Fitting an antibody to an iron chaperone from Bacilli

How does a binder cover a helical surface where nonpolar side chains lie among acids and bases? It has to bury the greasy parts without stranding a charge or setting like charges side by side. That is the problem posed by this site on an iron chaperone from Bacilli, and our binder is an antibody Fv. The structures are models, and every effect on binding comes from a calculation on the interface rather than from an experiment.

Target, possibly one domain of the protein: MDNKLEFTTIEEYITQAPAETKAVLQKIRETIQAAVPEATEKISYQMPTFYFEGNLVHFAVAKNHYGFYPAPSGITAVEAKLGKYKYSKGAVQFPINEEVPYDLIREMTLFRLAENKQKAAEKLAKKKKK

Starting Fv: VH: DVQLQESGPSLVKPSQTLSLTCSVTGDSISLDSVSWIRKFPGNRLEYMGYVSYNKNTHYNPSLKSRISITRDTSKNQYYLDLNSVTTEDTATYYCANDAPEYWGQGTLVTVSA VL: DIVLTQSPATLSVTPGNSVSLSCRASQSIRLFLHWYQQKSHESPRLLIKYAFLLNSGIPSRFSGSGSGTDFTLSINSVETEDFGMYFCQQGVGKSFTFGGGTKLEIK

This is the structural model for those sequences.
């Protein structure tokens, strides 16, 4: 699996993913797109990434799970709903053999959008004071 | 569109268990967490609890000894049981999903002897 | 045990004028605040997520602002269909509470 630098778009990433995971990866992508239509797609850290006033979220597929990376604050936003999922400070794992919780992905993404908008507004206010 | 509909009795006697069903229908991407919220006379809203798609629950601490929220994955139905009701439990009961974003129309339950 | 205090309890306004509704939290809830509208005989309607994200289908005359403990819902040029109850709601961790509401009524 030496495919670093072989994809520059989320579409290319999904095209190269294992066949059985492509539909889920596409649905994760579409869930984020629907939540934040104004976000742009890119690749960061060799992962599918959505961007609006900074990185919003990343996602990827591993051997036995999908990884979702909404930053630590995104995990905090839904922590009470994470239940059995394995998660750490800024990442959560969704097992491949189980249905992915698209509602949680949407919620984490929306919180990250609000946080990025708040930070951008704070930057603008500080510039005007100077 | 997602539609939620509450069903159950409109009158319950004190000390009995209040049991309500939330039926979810329509064009949904996936089942989200379903919450139960009630509105008392006087327009006060109280979040009662939720059950997630993977059957994890969270309950308002003030209700924790009396409340149970469950789901039937095969029927897209969610259930609220509230034990040992009193007249203070008279309210309009709503089910809702997501943040909550989509709400049922609500069902008035009166607790009266 | 986070308390949300909404003010004023009632706000009278002539259609066409703008208003602001306040919600204050007893401790910081960062951006974890939602705004709902409830008209007579209707279910609550989500207006604003996470302090200022306008929900789909909500008119652009509605906006939210604030973070931490002080939050505002603003309605530019109030229309007759805007009258009703407005509630703020927070969901930080396991604490899910609503404010007491503000009634928006015609002056």
């Amino acid at each position: 699996m030496d495919n670093k630098l072989e994809f520059t778009t989320i579409e290319e990433y999904i095209t190269q993913a294992p066949a059985e995971t492509k539909a889920v990866l596409q649905k994760i992508r579409e869930t984020i797109q629907a939540a934040v239509p104004e976000a742009t797609e890119k690749i960061s850290y060799q992962m599918p990434t959505f961007y609006f006033e900074g990185n919003l979220v990343h996602f990827a597929v591993a051997k036995n799970h999908y990884g979702f990376y909404p930053a630590p604050s995104g995990i905090t936003a839904v922590e009470a709903k994470l239940g059995k999922y394995k998660y750490s400070k800024g990442a959560v794992q969704f097992p491949i053999n189980e249905e992915v919780p698209y509602d949680l992905i949407r919620e984490m993404t929306l919180f990250r959008l609000a946080e990025n908008k708040q930070k951008a507004a704070e930057k603008l206010a500080k510039k005007k004071k100077k | 569109d997602v539609q939620l509909q509450e069903s159950g009795p409109s009158l319950v006697k004190p000390s009995q268990t209040l049991s309500l069903t939330c039926s979810v229908t329509g064009d949904s991407i996936s089942l989200d967490s379903v919450s139960w919220i009630r509105k008392f006379p006087g327009n006060r809203l109280e979040y009662m609890g939720y059950v997630s798609y993977n059957k994890n629950t969270h309950y308002n601490p003030s209700l924790k000894s009396r409340i149970s929220i469950t789901r039937d994955t095969s029927k897209n139905q969610y259930y609220l049981d509230l034990n040992s009701v009193t007249t203070e439990d008279t309210a309009t009961y709503y089910c809702a999903n997501d943040a909550p974003e989509y709400w049922g129309q609500g069902t008035l339950v009166t607790v009266s002897a | 045990d986070i308390v949300l205090t909404q003010s004023p309890a009632t706000l009278s306004v002539t259609p066409g004028n703008s208003v602001s509704l306040s919600c204050r939290a007893s401790q910081s809830i960062r951006l974890f605040l939602h705004w709902y509208q409830q008209k007579s005989h209707e279910s609550p309607r989500l207006l604003i997520k996470y302090a200022f994200l306008l929900n789909s289908g909500i008119p652009s005359r509605f906006s939210g602002s604030g973070s931490g403990t002080d939050f505002t819902l603003s309605i530019n040029s109030v229309e007759t269909e805007d009258f009703g109850m407005y509630f703020c709601q927070q969901g930080v961790g396991k604490s899910f509470t609503f404010g007491g509401g503000t009634k928006l009524e015609i002056k």

H: and L: mark heavy and light chain residues, and target residues carry no prefix. Numbering is sequential along each chain.

What happens when H:p.Asp32Arg in CDR-H1 is paired with H:p.Tyr53Leu in CDR-H2? Prediction: the mutant scores above the starting design. H:Asp32 sits against Asp103, acid beside acid. Arginine removes that pairing, though it lands near the positive Arg106, and the H:Ser33 backbone gains a hydrogen bond to Asp103. H:Leu53 gives up tyrosine's hydrogen bond to Tyr85 and contact with Pro101, resting on Glu99 instead. Relief of repulsion may contribute, but the edits cannot be separated. Both are carried forward.

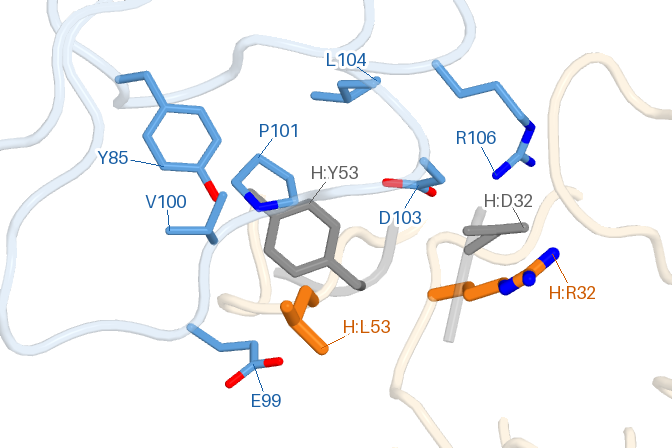
H:p.Tyr53Leu and H:p.Asp32Arg near Tyr85, Glu99, Asp103 and Arg106, with old side chains gray, new ones orange and target residues blue. Only one of the repeated predictions is pictured each time, with dashes for its possible hydrogen bonds; the discussion ignores those that don't recur across predictions.

What does L:p.Lys94Ser do in CDR-L3? Prediction: it ranks far lower than the best design so far. The lysine lies against Ala80, whereas the serine mutant cannot be placed reliably on the target. So modest a contact hardly explains so large a drop. Lysine stays.

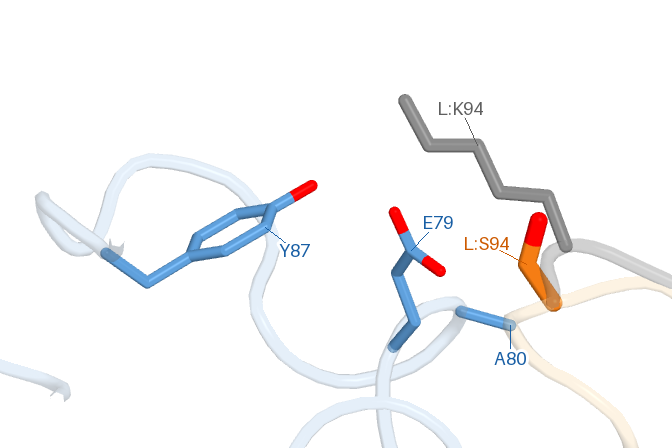
L:p.Lys94Ser laid onto the earlier design's pose, beside Glu79, Ala80 and Tyr87.

How does L:p.Phe32Val fare in CDR-L1? Prediction: it is expected to help greatly. Phenylalanine touches Thr76, Ala77 and Phe111; valine keeps Ala77 and Phe111, while L:Leu53 gains contact with Leu110. A backbone hydrogen bond from H:Asp98 to Lys81 is lost. Perhaps the compact side chain lets the light chain settle more comfortably against the helices. Valine is adopted.

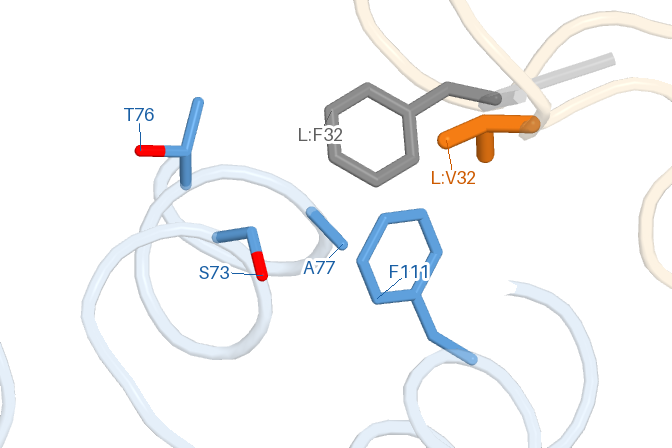
L:p.Phe32Val with Ser73, Thr76, Ala77 and Phe111.

Suppose we combine H:p.Ser28Asp, H:p.Asn56Tyr and L:p.Leu31Thr? Prediction: the computed affinity is much lower. H:28 has no lasting contact either way, and H:56 meets Gly83 as either residue. In CDR-L1, however, leucine spans Phe111, Ala114, Glu115 and Gln118, while the shorter, polar threonine only grazes Phe111. H:Ser33 also loses a hydrogen bond to Asp103. Lost nonpolar cover is a plausible cause, though not an isolated one. None of the edits is kept.

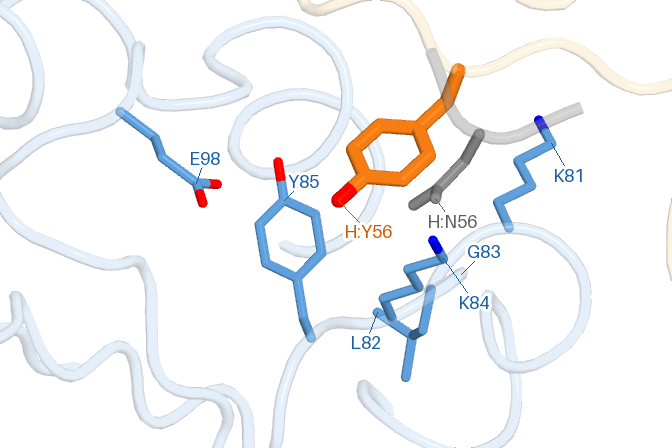
H:p.Asn56Tyr with Lys81, Gly83, Lys84 and Tyr85.

What follows from H:p.Asp98Tyr in CDR-H3? Prediction: the edit is computed to be favorable. The aspartate is another acid close to Asp103. Tyrosine removes that charge and lays its ring against Lys81, Asp103 and Glu107, whose side chains offer carbon as well as charged tips. Glu107 also gains a salt bridge with L:Lys49 and a hydrogen bond with L:Tyr50. Less repulsion and fuller packing probably both contribute, and this becomes the best design so far.

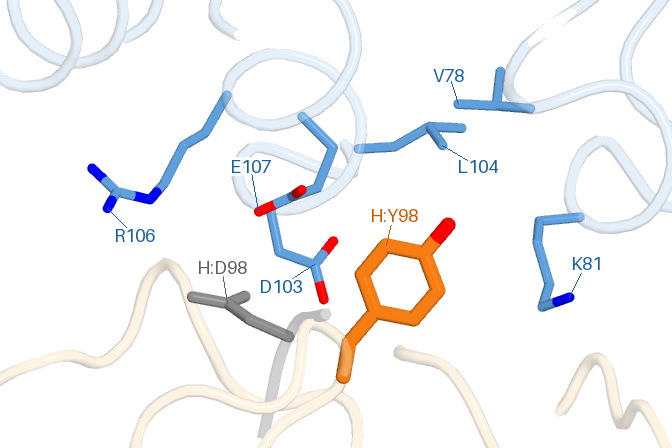
H:p.Asp98Tyr among Lys81, Asp103, Leu104, Arg106 and Glu107.

What about L:p.Leu31Ile, L:p.Val32Ala and L:p.Tyr50Phe together? Prediction: this mutant ranks lower. Isoleucine touches Phe111 and Ala114 but no longer reaches Glu115 or Gln118, and alanine loses valine's contact with Phe111. In CDR-L2, phenylalanine still covers Leu110 and Phe111 but lacks the hydroxyl for tyrosine's hydrogen bonding to Glu107. Any of these losses could matter, and all three edits are dropped.

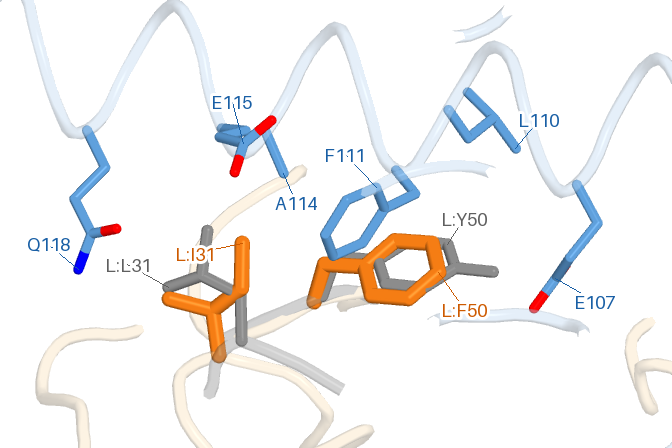
L:p.Tyr50Phe and L:p.Leu31Ile along Glu107, Leu110, Phe111, Ala114, Glu115 and Gln118.

And L:p.Tyr50Thr on its own? Prediction: it is expected to hurt badly. Tyrosine hydrogen bonds to the side chain and backbone of Glu107 while covering Leu110 and Phe111. The threonine mutant has no trustworthy modelled position, so its contacts are unknown. Threonine has a hydroxyl too, but presumably lacks the reach and surface for these jobs. Tyrosine remains.

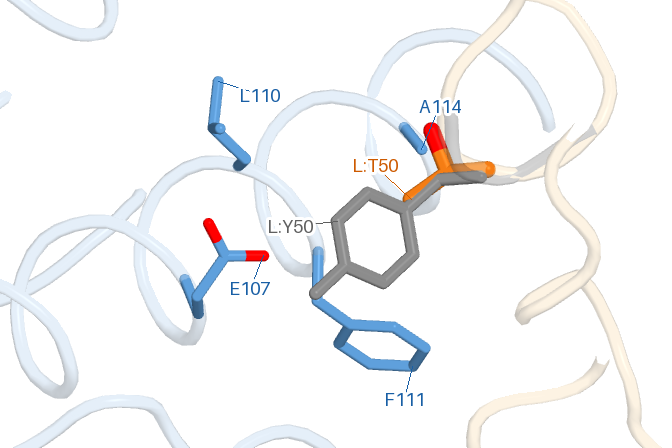
L:p.Tyr50Thr laid onto the earlier design's pose, facing Glu107, Leu110, Phe111 and Ala114.

Where do H:p.Leu31Ser and H:p.Asn54His leave us? Prediction: about level with the best design so far. H:31 stays clear of the target. In CDR-H2, histidine trades asparagine's hydrogen bond to Tyr85 for one to the Glu99 backbone, and touches Tyr85, Glu98 and Glu99. The exchange appears even, and neither edit is taken up.

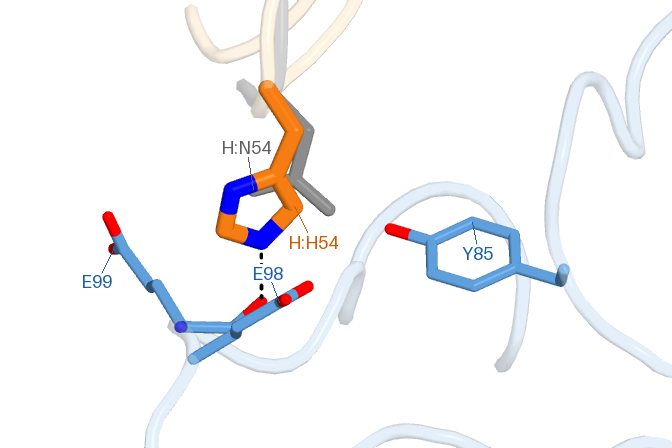
H:p.Asn54His beside Tyr85, Glu98 and Glu99.

What is the effect of H:p.His58Tyr with H:p.Glu101Asp? Prediction: the modelled affinity hardly moves. H:His58 only brushes Ala80 and Lys81, and tyrosine makes no lasting contact. In CDR-H3, either acid at H:101 forms a salt bridge with Arg106 while sitting near the like charge of Glu107. The chemistry is much the same, and the design is left unchanged.

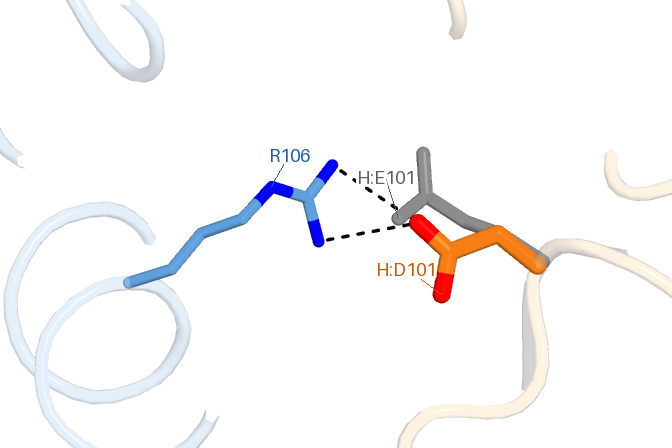
H:p.Glu101Asp with Arg106.

What does H:p.Ala99Ser bring to CDR-H3? Prediction: the mutant scores about the same. Alanine just grazes Glu107, and serine forms a hydrogen bond to it. That bond may only repay the cost of taking water away from the polar groups. Alanine is retained in this round.

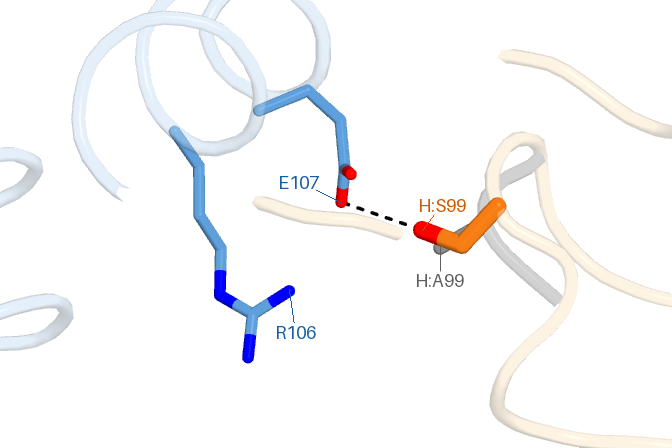
H:p.Ala99Ser near Arg106 and Glu107.

What if H:p.Ala99Ser comes with L:p.Phe52Ile and L:p.Val92Ile? Prediction: the combination scores above the best design so far. Serine again bonds to Glu107. L:Ile52 in CDR-L2 keeps Ala114 but lets go of Lys117 and Gln118, and L:Ile92 in CDR-L3 just reaches Thr76, which valine does not. Elsewhere, L:Val32 gains Ala77 and L:Phe96 gains Ala80, while L:Ser67 loses its hydrogen bond to Gln118. Since serine alone is neutral, the light chain edits probably contribute, singly or in combination. All three go forward.

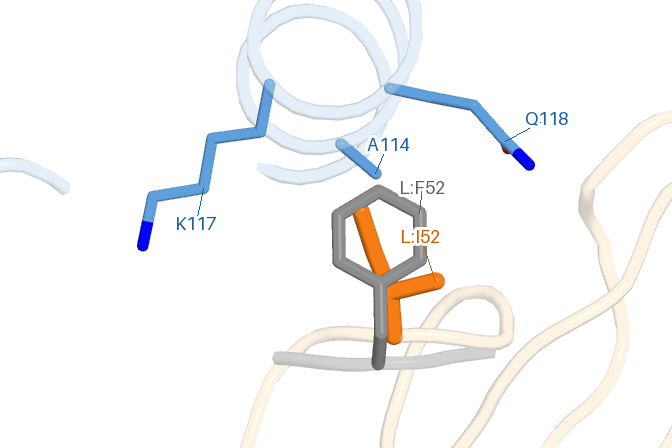
L:p.Phe52Ile with Ala114, Lys117 and Gln118.

How does H:p.Asn56Asp compare in CDR-H2? Prediction: it ranks about equal. Aspartate keeps asparagine's contact with Gly83 and adds a salt bridge and a backbone hydrogen bond with Lys84. Meanwhile, H:Tyr50 loses its bond to the Lys81 backbone, and H:Asn54 its bond to Tyr85. Gains and losses seem to cancel, so asparagine stays.

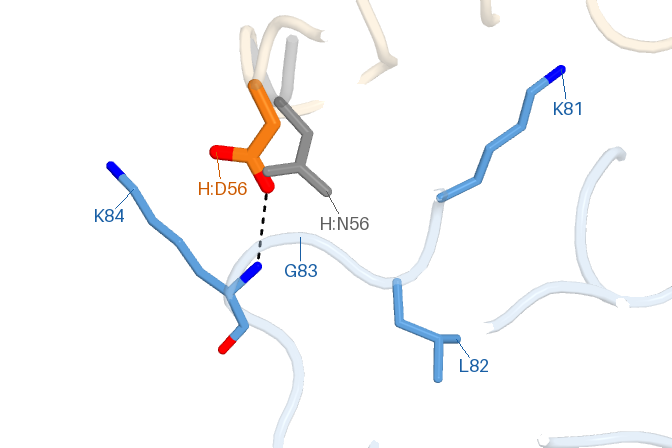
H:p.Asn56Asp beside Lys81, Leu82, Gly83 and Lys84.

What do H:p.Leu31Ser, H:p.Asn54His and L:p.Lys94Ser do in this background? Prediction: the expected affinity is essentially unchanged. Histidine swaps the Tyr85 bond for the Glu99 backbone and touches Glu98, while H:Asn56 leaves Gly83. Neither H:31 nor L:94 has a lasting contact before or after. L:Lys94 is now away from Ala80, so the earlier penalty for serine may depend on the surrounding design. The edits are set aside.

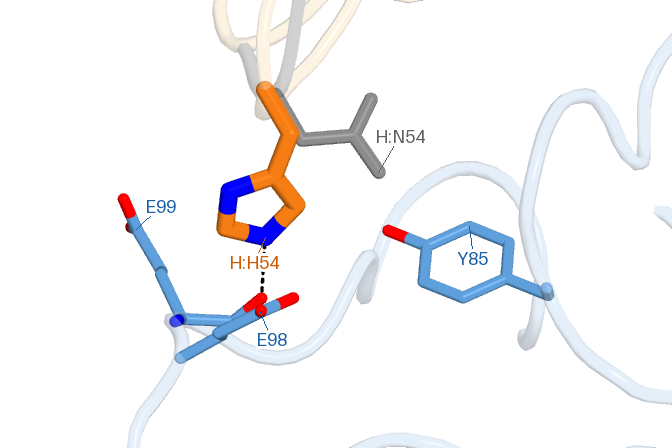
H:p.Asn54His with Tyr85, Glu98 and Glu99.

And H:p.Asn54His by itself? Prediction: it scores on a par with the best design so far. Histidine lies against Tyr85 and Glu98 and again bonds to the Glu99 backbone in place of Tyr85, while L:Tyr50 gains a bond to the Glu107 backbone. This loop seems to accept either polar residue, and asparagine is kept.

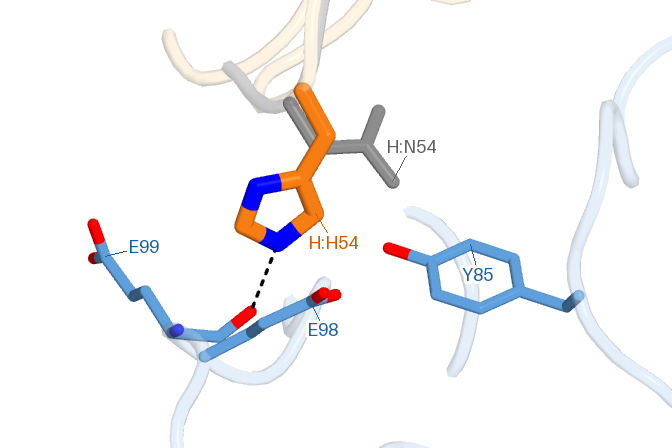
H:p.Asn54His as a single edit, next to Tyr85, Glu98 and Glu99.

The best design overall carries H:p.Asp32Arg, H:p.Tyr53Leu, H:p.Asp98Tyr, H:p.Ala99Ser, L:p.Phe32Val, L:p.Phe52Ile and L:p.Val92Ile. It ranks far higher than the start, and its interface is modelled with confidence.

Final Fv: VH: DVQLQESGPSLVKPSQTLSLTCSVTGDSISLRSVSWIRKFPGNRLEYMGYVSLNKNTHYNPSLKSRISITRDTSKNQYYLDLNSVTTEDTATYYCANYSPEYWGQGTLVTVSA VL: DIVLTQSPATLSVTPGNSVSLSCRASQSIRLVLHWYQQKSHESPRLLIKYAILLNSGIPSRFSGSGSGTDFTLSINSVETEDFGMYFCQQGIGKSFTFGGGTKLEIK

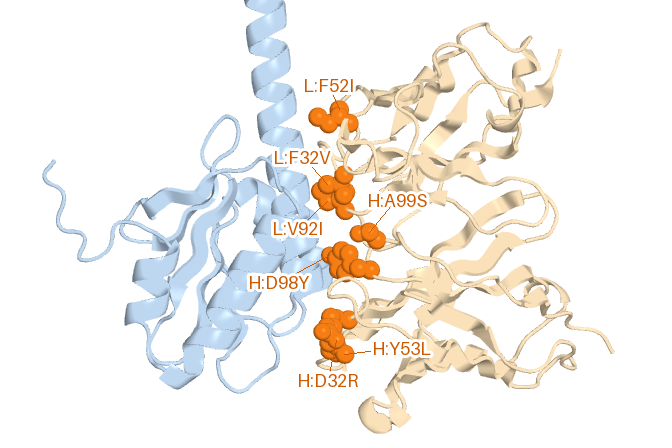
The whole final complex, with the target pale blue, the binder pale orange and side chains that differ from the start as orange spheres.

So what does this target want? The predictions favor well-fitted nonpolar cover over Ala77, Leu110, Phe111 and Ala114. That means compact valine rather than phenylalanine at L:32, and tyrosine at L:50, with its ring on the nonpolar patch and its hydroxyl available to Glu107. Leucines at L:31 and L:53 complete the cover, and the mutants that replace L:Leu31 both score lower, though other edits accompany those changes.

Around Asp103 and Glu107, the predictions favor tyrosine at H:98 and, less certainly, no acid at H:32, where the final arginine pairs with Glu99. In the final model, H:Ser33 bonds to Asp103, H:Ser99 and L:Lys49 engage Glu107, and H:101 offers Arg106 an acid, for which glutamate or aspartate appears to serve.

The things to avoid, on these predictions, are acids facing Asp103, threonine in place of L:Tyr50, and thinning the cover over Phe111. Polar contacts added or exchanged at H:54, H:56 or H:99 bring no computed gain on their own.